# Designing a minibinder against a PIN family protein

The target is a putative toxin-antitoxin system toxin component of the PIN family, from Egibacter rhizosphaerae.

Target sequence: MTLRVVIDPNVLLSALIAPGGASDQAVRRIVVHATPIASPELLDRFVQRAREERFRRWFSVAGAEELAGQLAELAEVAEDAAHVPAVGVADPSDDYLVALARRRRADRLLTGDRGIHRALDGADDLRVVSPSDLLGEFPADADSRSEGA

Starting binder: MDYKNMSKEELKELFEKAYDAYEDGDKEKVKELLDLESVEDAFAQMAKLGGGEGFSSDFIQLYDYFYDIKEELK

Predicted starting complex, target first:
């Protein structure tokens, strides 16, 4: 069995802004080596954020919708909880993400949000990781490497 | 300001100083630290250098914060 990972929509947005950056590499590793966990709310929040004008310099809405569609096809898609407990993060709108990860017993919640990292520091039921942390858990794709002379 | 010539570390330090100044209510310091007309170019350069790993805030949270500052202070 592979790791099961909830991906913060902000990591998906960062991947679209910076192709080849840490977030993009982490998402690509999850698609190849792990199982993303998603929900209707997670995917909807990603798409609604991606439609905001502030992102048009970086990527098209169509490109973001394509990523969301690919994730919906690859991911374990789970219902959102009817009642979302507070986690103690500053922005309660992120509570659903932690609730999804806990309800589905995700191995990892992938986020760069320091508030989420702090709120779940020392938790024994869910490991929160940054894109850099996640890259350290998965080897780069070795098929394109060779030991040359 | 030409953000294209700044290192990732220089850009991180600049944005964190501006974030601290804004939280302190020192909007004049924010304007002194950042060229708000081209803040999106600064984030483009940061994204090119590997994203916002290691900020006190998420890269997108920091981008949103300075985008909103730009709209508020212009």
């Amino acid at each position: 069995m592979t790791l099961r990972v909830v991906i913060d929509p902000n990591v998906l947005l960062s991947a679209l802004i910076a192709p080849g950056g840490a977030s993009d590499q982490a998402v690509r590793r999850i698609v190849v080596h792990a199982t993303p966990i998603a929900s209707p709310e997670l995917l909807d929040r990603f798409v609604q954020r991606a439609r905001e004008e502030r992102f048009r310099r970086w990527f098209s809405v169509a490109g973001a919708e394509e990523l969301a569609g690919q994730l919906a096809e690859l991911a374990e898609v789970a219902e959102d909880a009817a009642h979302v407990p507070a986690v103690g993060v500053a922005d309660p709108s992120d509570d659903y993400l932690v609730a999804l990860a806990r309800r589905r017993r995700a191995d990892r919640l992938l986020t760069g949000d320091r508030g989420i990292h702090r709120a779940l520091d020392g938790a024994d039921d869910l490991r929160v990781v940054s894109p850099s942390d996640l890259l350290g858990e998965f080897p780069a794709d070795a098929d394109s490497r060779s030991e040359g002379a | 300001m030409d953000y294209k010539n700044m290192s990732k570390e220089e850009l991180k330090e600049l944005f964190e100083k501006a974030y601290d100044a804004y939280e302190d209510g020192d909007k004049e310091k924010v304007k002194e630290l950042l060229d708000l007309e081209s803040v999106e170019d600064a984030f483009a350069q940061m994204a090119k250098l590997g994203g916002g790993e290691g900020f006190s805030s998420d890269f997108i949270q920091l981008y949103d914060y300075f985008y909103d500052i730009k709209e508020e202070l212009k």

All structures and effects on binding described here are computed predictions, not measurements.

## Helix 4 and the surface around target Arg54

Trial 1, Asp64→Gln in binder helix 4, is expected to reduce affinity greatly. Asp64 forms salt bridges with target Arg49 and Arg54, and the variant has no reliable bound pose. Glutamine can hydrogen bond but is neutral, so the lost charge probably matters.

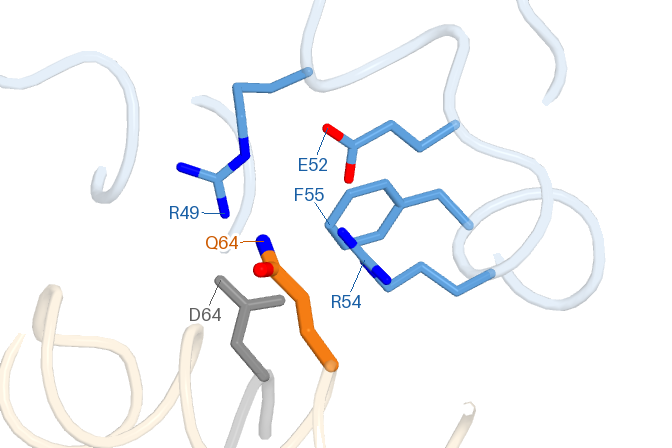
Asp64→Gln, with the old side chain gray, the new one orange, and target residues including Arg49 and Arg54 blue. The close-ups each come from a single predicted structure, whose polar contacts are dashed; the description keeps to bonds found in a majority of the models.

Trial 2 makes Glu40→Ala + Ala47→Ile + Tyr67→Leu, and expected affinity falls sharply. In the parent sequence (the best design so far), Glu40 of helix 3 rests against target Arg57, Ala47 grazes target Ile17 and Ala18, and Tyr67 lies on target Arg54. The variant cannot be placed with confidence, and no single change can be blamed.

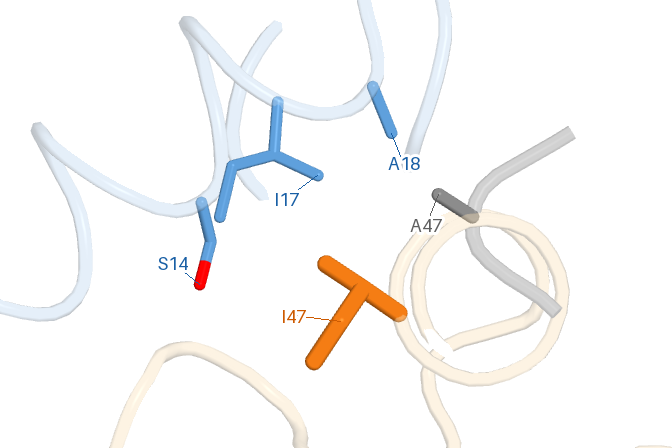
Ala47→Ile beside target Ser14, Ile17 and Ala18.

In trial 3, Ile60→Tyr is expected to weaken binding severely. Ile60 fits against target Asn10 and Leu13. With tyrosine no convincing complex emerges, suggesting that a large ring with a polar tip suits this spot poorly.

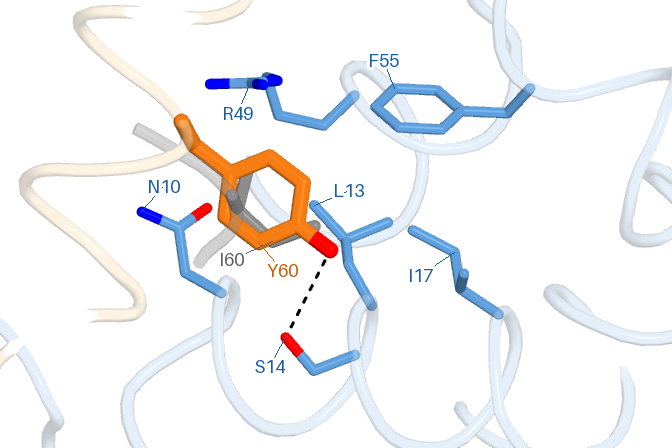
Ile60→Tyr among target Asn10, Leu13 and Phe55.

Trial 4, Phe55→Leu + Tyr63→Phe + Tyr67→Lys, brings a large predicted loss of affinity. Binder Phe55 has a backbone hydrogen bond with target Arg114, while both tyrosines lie against target Arg54. The changes remove a hydroxyl and introduce a positive charge near that arginine. Either could hurt, but the variant's pose is too uncertain to tell.

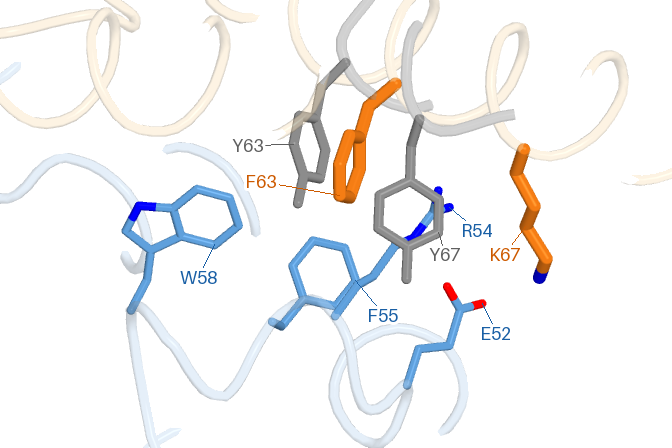
Tyr63→Phe + Tyr67→Lys near target Arg54, Phe55 and Trp58.

Tyr63→Leu, alone in trial 5, is expected to reduce affinity. Tyrosine contacts target Arg54, Phe55 and Trp58 and hydrogen bonds to the Arg54 backbone. Leucine keeps the two aromatic neighbors but loses Arg54, so hydrophobic packing seems to be only part of tyrosine's contribution.

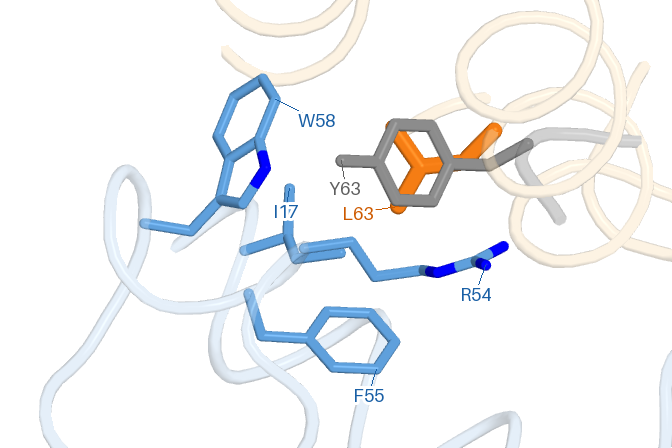
Tyr63→Leu beside target Arg54, Phe55 and Trp58.

Trial 6 combines Tyr63→Glu + Tyr67→Asn, and predicted affinity drops steeply. No dependable pose remains. Smaller polar side chains probably cannot replace the broad surface that the rings offer to target Arg54 and its aromatic neighbors.

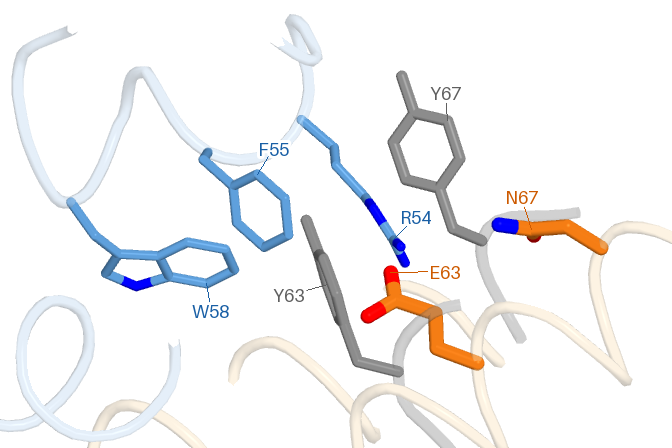
Tyr63→Glu + Tyr67→Asn near target Arg54, Phe55 and Trp58.

## The start of helix 4 and the target loops

Trial 7, Gly52→Glu + Ser56→Val + Gln61→Lys, is expected to enhance affinity and becomes the parent sequence. Where Gln61 hydrogen bonds to target Asp113, lysine forms salt bridges with target Asp91, Asp94 and Asp113, bringing positive charge to an acidic cluster. Position 56 trades a faint contact with target Arg114 for packing against target Ser14. Glu52 newly brushes target Gly21 and Ala22, and binder Phe43 gains contact with target Ile17. Lysine offers an appealing explanation, but its effect is not isolated.

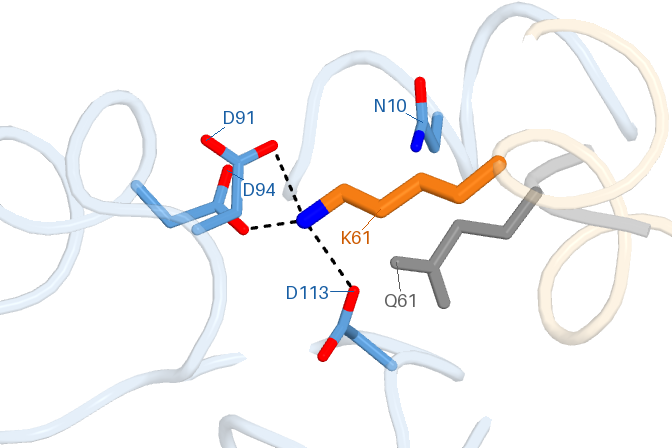
Gln61→Lys with target Asp91, Asp94 and Asp113.

With Asp58→Val in trial 8, expected affinity rises greatly, and the change is carried forward. Packing at this position moves from target Gly112 to Arg114, and binder Ile60 now also reaches target Phe55. In the starting design Asp58 lies near target Asp8, so valine may relieve charge repulsion as well as supply a nonpolar surface.

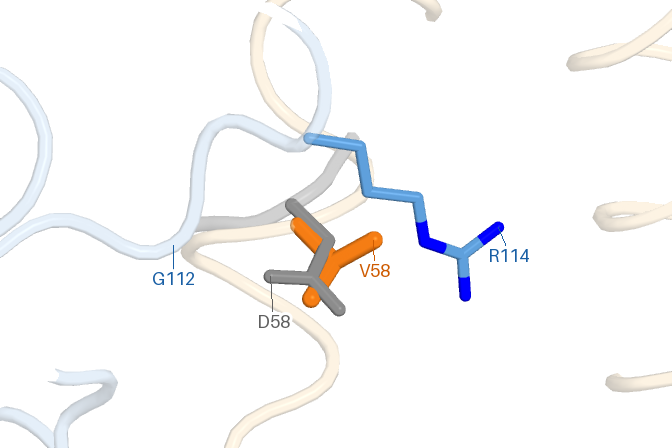
Asp58→Val beside target Gly112 and Arg114.

## Helices 3 and 4 across the target face

Trial 9, Ser57→Lys + Ile60→Leu + Tyr63→Glu, is expected to reduce affinity heavily. Ser57 has a backbone hydrogen bond with target Ser14, and Ile60 and Tyr63 both touch target Phe55. The variant finds no trustworthy pose. Harm from losing the tyrosine would agree with trial 5, though all three changes may contribute.

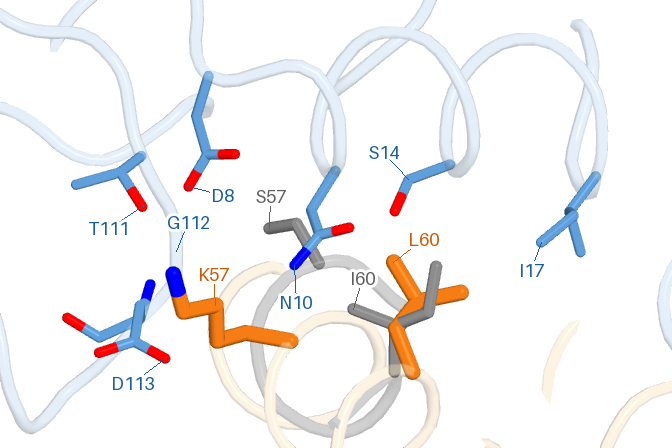
Ser57→Lys + Ile60→Leu, laid onto the parent's pose, near target Asn10, Ser14 and Ile17.

For trial 10, Ala44→Ser + Tyr67→His, the prediction is much weaker binding. Ala44 in helix 3 sits against target Trp58, which serine hardly reaches, while histidine keeps tyrosine's contact with target Arg54. Elsewhere, polar contacts rearrange, and binder Phe43 and Val58 lose their packing against target Ile17 and Arg114, respectively. Looser nonpolar packing may underlie the decline.

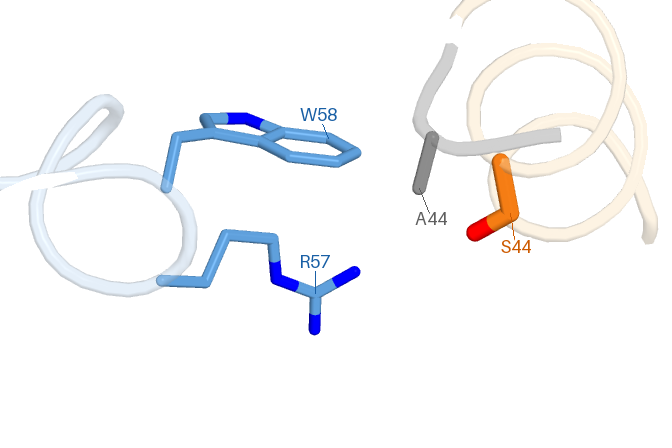
Ala44→Ser beside target Arg57 and Trp58.

Trial 11 makes Ala47→Glu + Val56→Ser + Tyr63→Phe and is expected to lower affinity greatly. Glu47 settles against target Ala18, and position 56 exchanges packing against target Ser14 and Ile17 for hydrogen bonds with target Ser14 and Ser23. Phe63 retains the ring contacts but cannot bond to the target Arg54 backbone, and binder Val58 and Ile60 each lose packing. The new contacts apparently fail to repay these losses.

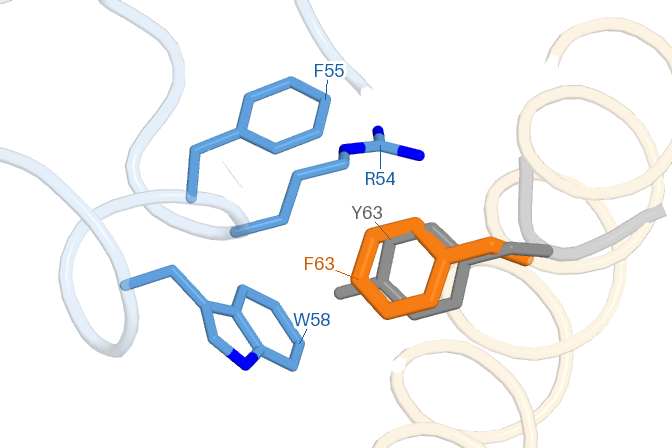
Tyr63→Phe with target Arg54, Phe55 and Trp58.

In trial 12, Asp64→Glu + Asp68→Gln, predicted affinity falls far below that of the parent sequence. Glu64 preserves the salt bridges with target Arg49 and Arg54, whereas Gln68 loses aspartate's bridge to Arg54. That missing charge is a plausible cause, although the longer side chain at 64 may also carry a cost.

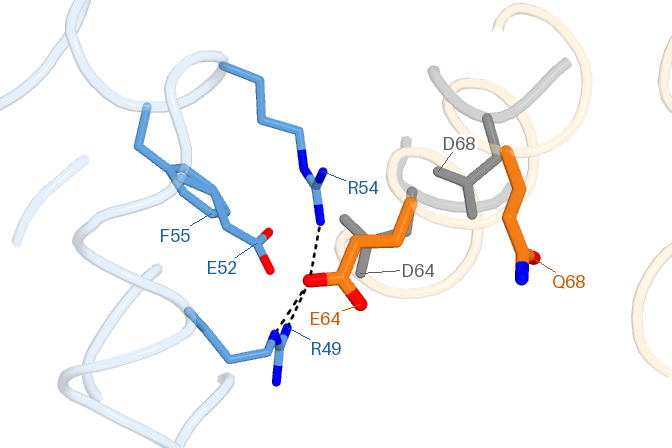
Asp64→Glu + Asp68→Gln near target Arg49 and Arg54.

Trial 13 pairs Ala44→Asp + Phe66→Ser and is expected to enhance affinity, so both changes enter the parent sequence. Asp44 keeps alanine's contact with target Trp58, adds a hydrogen bond to it and lies against target Arg57. Binder Glu40 also gains a backbone hydrogen bond with that arginine. A carboxylate plausibly suits this spot, beside an indole NH and a positive charge. Position 66 has no lasting target contact before or after, but an indirect effect cannot be excluded.

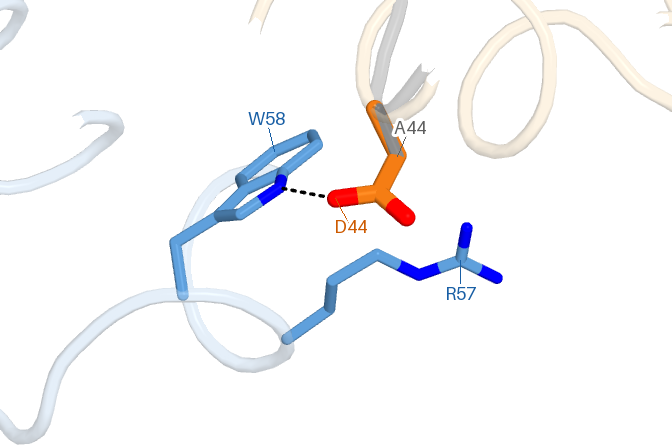
Ala44→Asp beside target Arg57 and Trp58.

Trial 14, Glu52→Asp + Ile60→Leu + Asp68→Pro, sharply reduces expected affinity. Asp52 meets target Ala18 and forms a backbone hydrogen bond with target Ala22, while binder Gly51 loses its own. Leu60 keeps isoleucine's partners. Proline gives up the salt bridge with target Arg54 and may also distort helix 4, because it lacks a backbone NH.

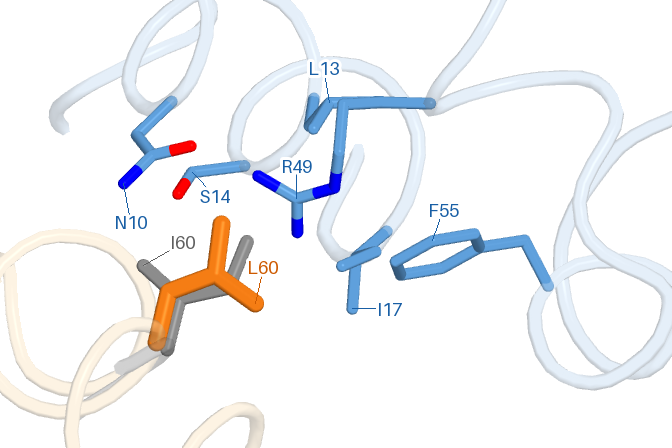
Ile60→Leu among target Asn10, Leu13 and Phe55.

With Asp41→Asn + Phe59→Leu + Asp68→Ile in trial 15, a large reduction in affinity is expected. Asp41 and Asp68 pair with target Arg57 and Arg54, respectively, while Phe59 only skims target Arg114. The variant has no well-defined pose, perhaps because both acidic partners disappear together.

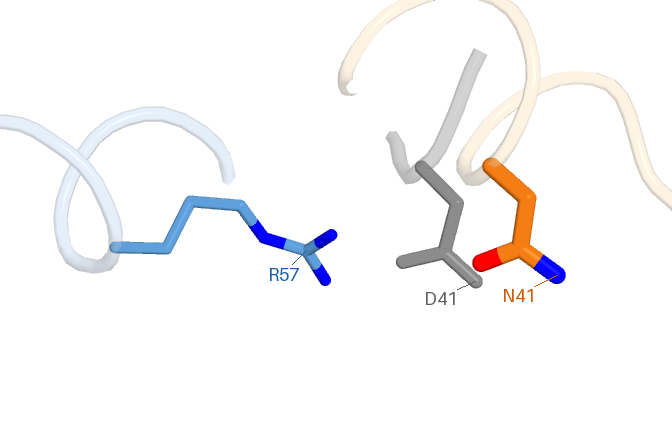
Asp41→Asn beside target Arg57.

## The middle of helix 4 and the preceding turn

Trial 16, Phe59→Tyr, is expected to leave affinity about the same, and the parent sequence stands. A glancing contact with target Arg114 becomes a hydrogen bond. Such a bond may add little when it merely replaces bonds to water.

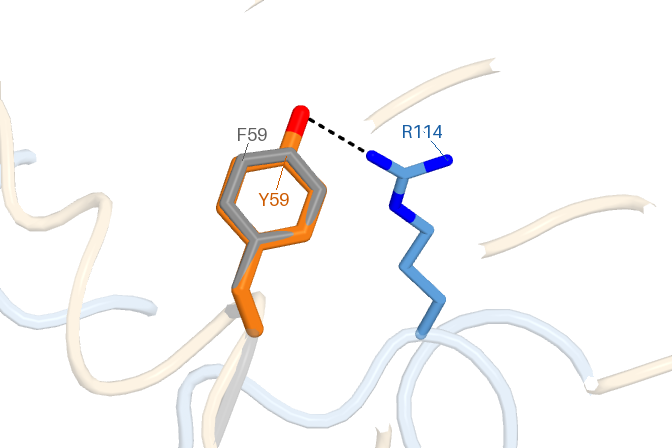
Phe59→Tyr beside target Arg114.

Trial 17 introduces Gly51→His + Ile60→Tyr, with much lower predicted affinity. His51 loses glycine's backbone bond with target Ala22. Tyr60 keeps isoleucine's partners, reaches target Ile17 and hydrogen bonds to target Ser14. However, the binder shifts, and its helix 3 loses contacts with target Arg57 and Trp58. Together with trial 3, this suggests that the bulky ring disturbs the wider fit, though His51 may share responsibility.

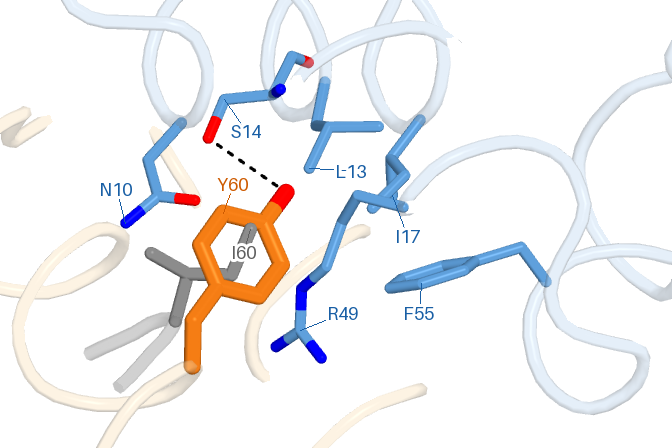
Ile60→Tyr among target Asn10, Leu13, Ser14, Ile17 and Phe55.

In trial 18, Val56→Glu + Phe59→Leu + Lys61→Arg is expected to reduce affinity strongly. Glu56 gives up target Ile17 while touching target Ala18 and bonding to target Ser23, and Leu59 has no steady partner. Arg61 keeps lysine's salt bridges but not its packing, and binder Phe43, Ile60 and Asp64 also lose contacts. As in trial 11, a polar residue at 56 accompanies poorer packing, but neither trial isolates it.

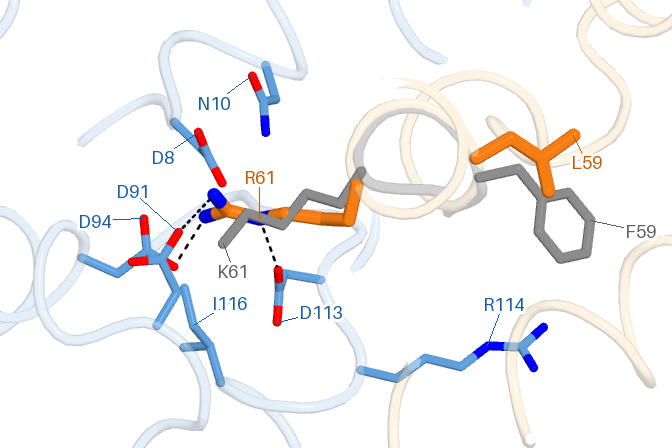
Phe59→Leu + Lys61→Arg near target Asp91, Asp94, Asp113 and Arg114.

## The whole interface

The best design comes from trial 13 and carries Ala44→Asp + Gly52→Glu + Ser56→Val + Asp58→Val + Gln61→Lys + Phe66→Ser. Its interface is modelled with confidence, and its expected affinity is far above that of the starting binder.

Final binder: MDYKNMSKEELKELFEKAYDAYEDGDKEKVKELLDLESVEDAFDQMAKLGGEEGFVSVFIKLYDYSYDIKEELK

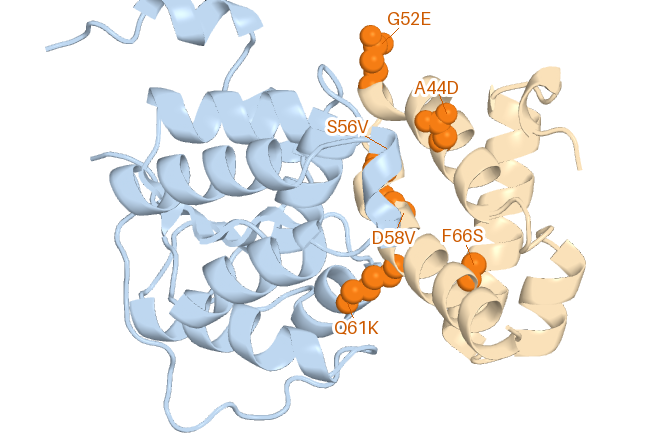
The final complex, with the target pale blue, the binder pale orange and side chains that differ from the start as orange spheres.

The predictions favor a binder whose helix 4 combines compact nonpolar side chains with matched charges. Val56 and Ile60 cover the target helix running from Asn10 to Ile17, and Val58, the clearest single gain, rests against target Arg114. Tyr63 supplies a ring for target Phe55 and Trp58 and a hydroxyl for the target Arg54 backbone, while Asp64 pairs with target Arg49 and Arg54.

On the less direct evidence of combined changes, the predictions also favor lysine at 61 facing the target's acidic cluster, Tyr67 and Asp68 beside target Arg54, and acidic residues at 40, 41 and 44 around target Arg57 and Trp58. They disfavor aspartate at 58, a bulky ring at 60, replacing the tyrosine at 63 or 67, and neutralizing the acids that face the target's arginines. Extra hydrogen bonds bring no predicted benefit here when they come at the cost of existing packing.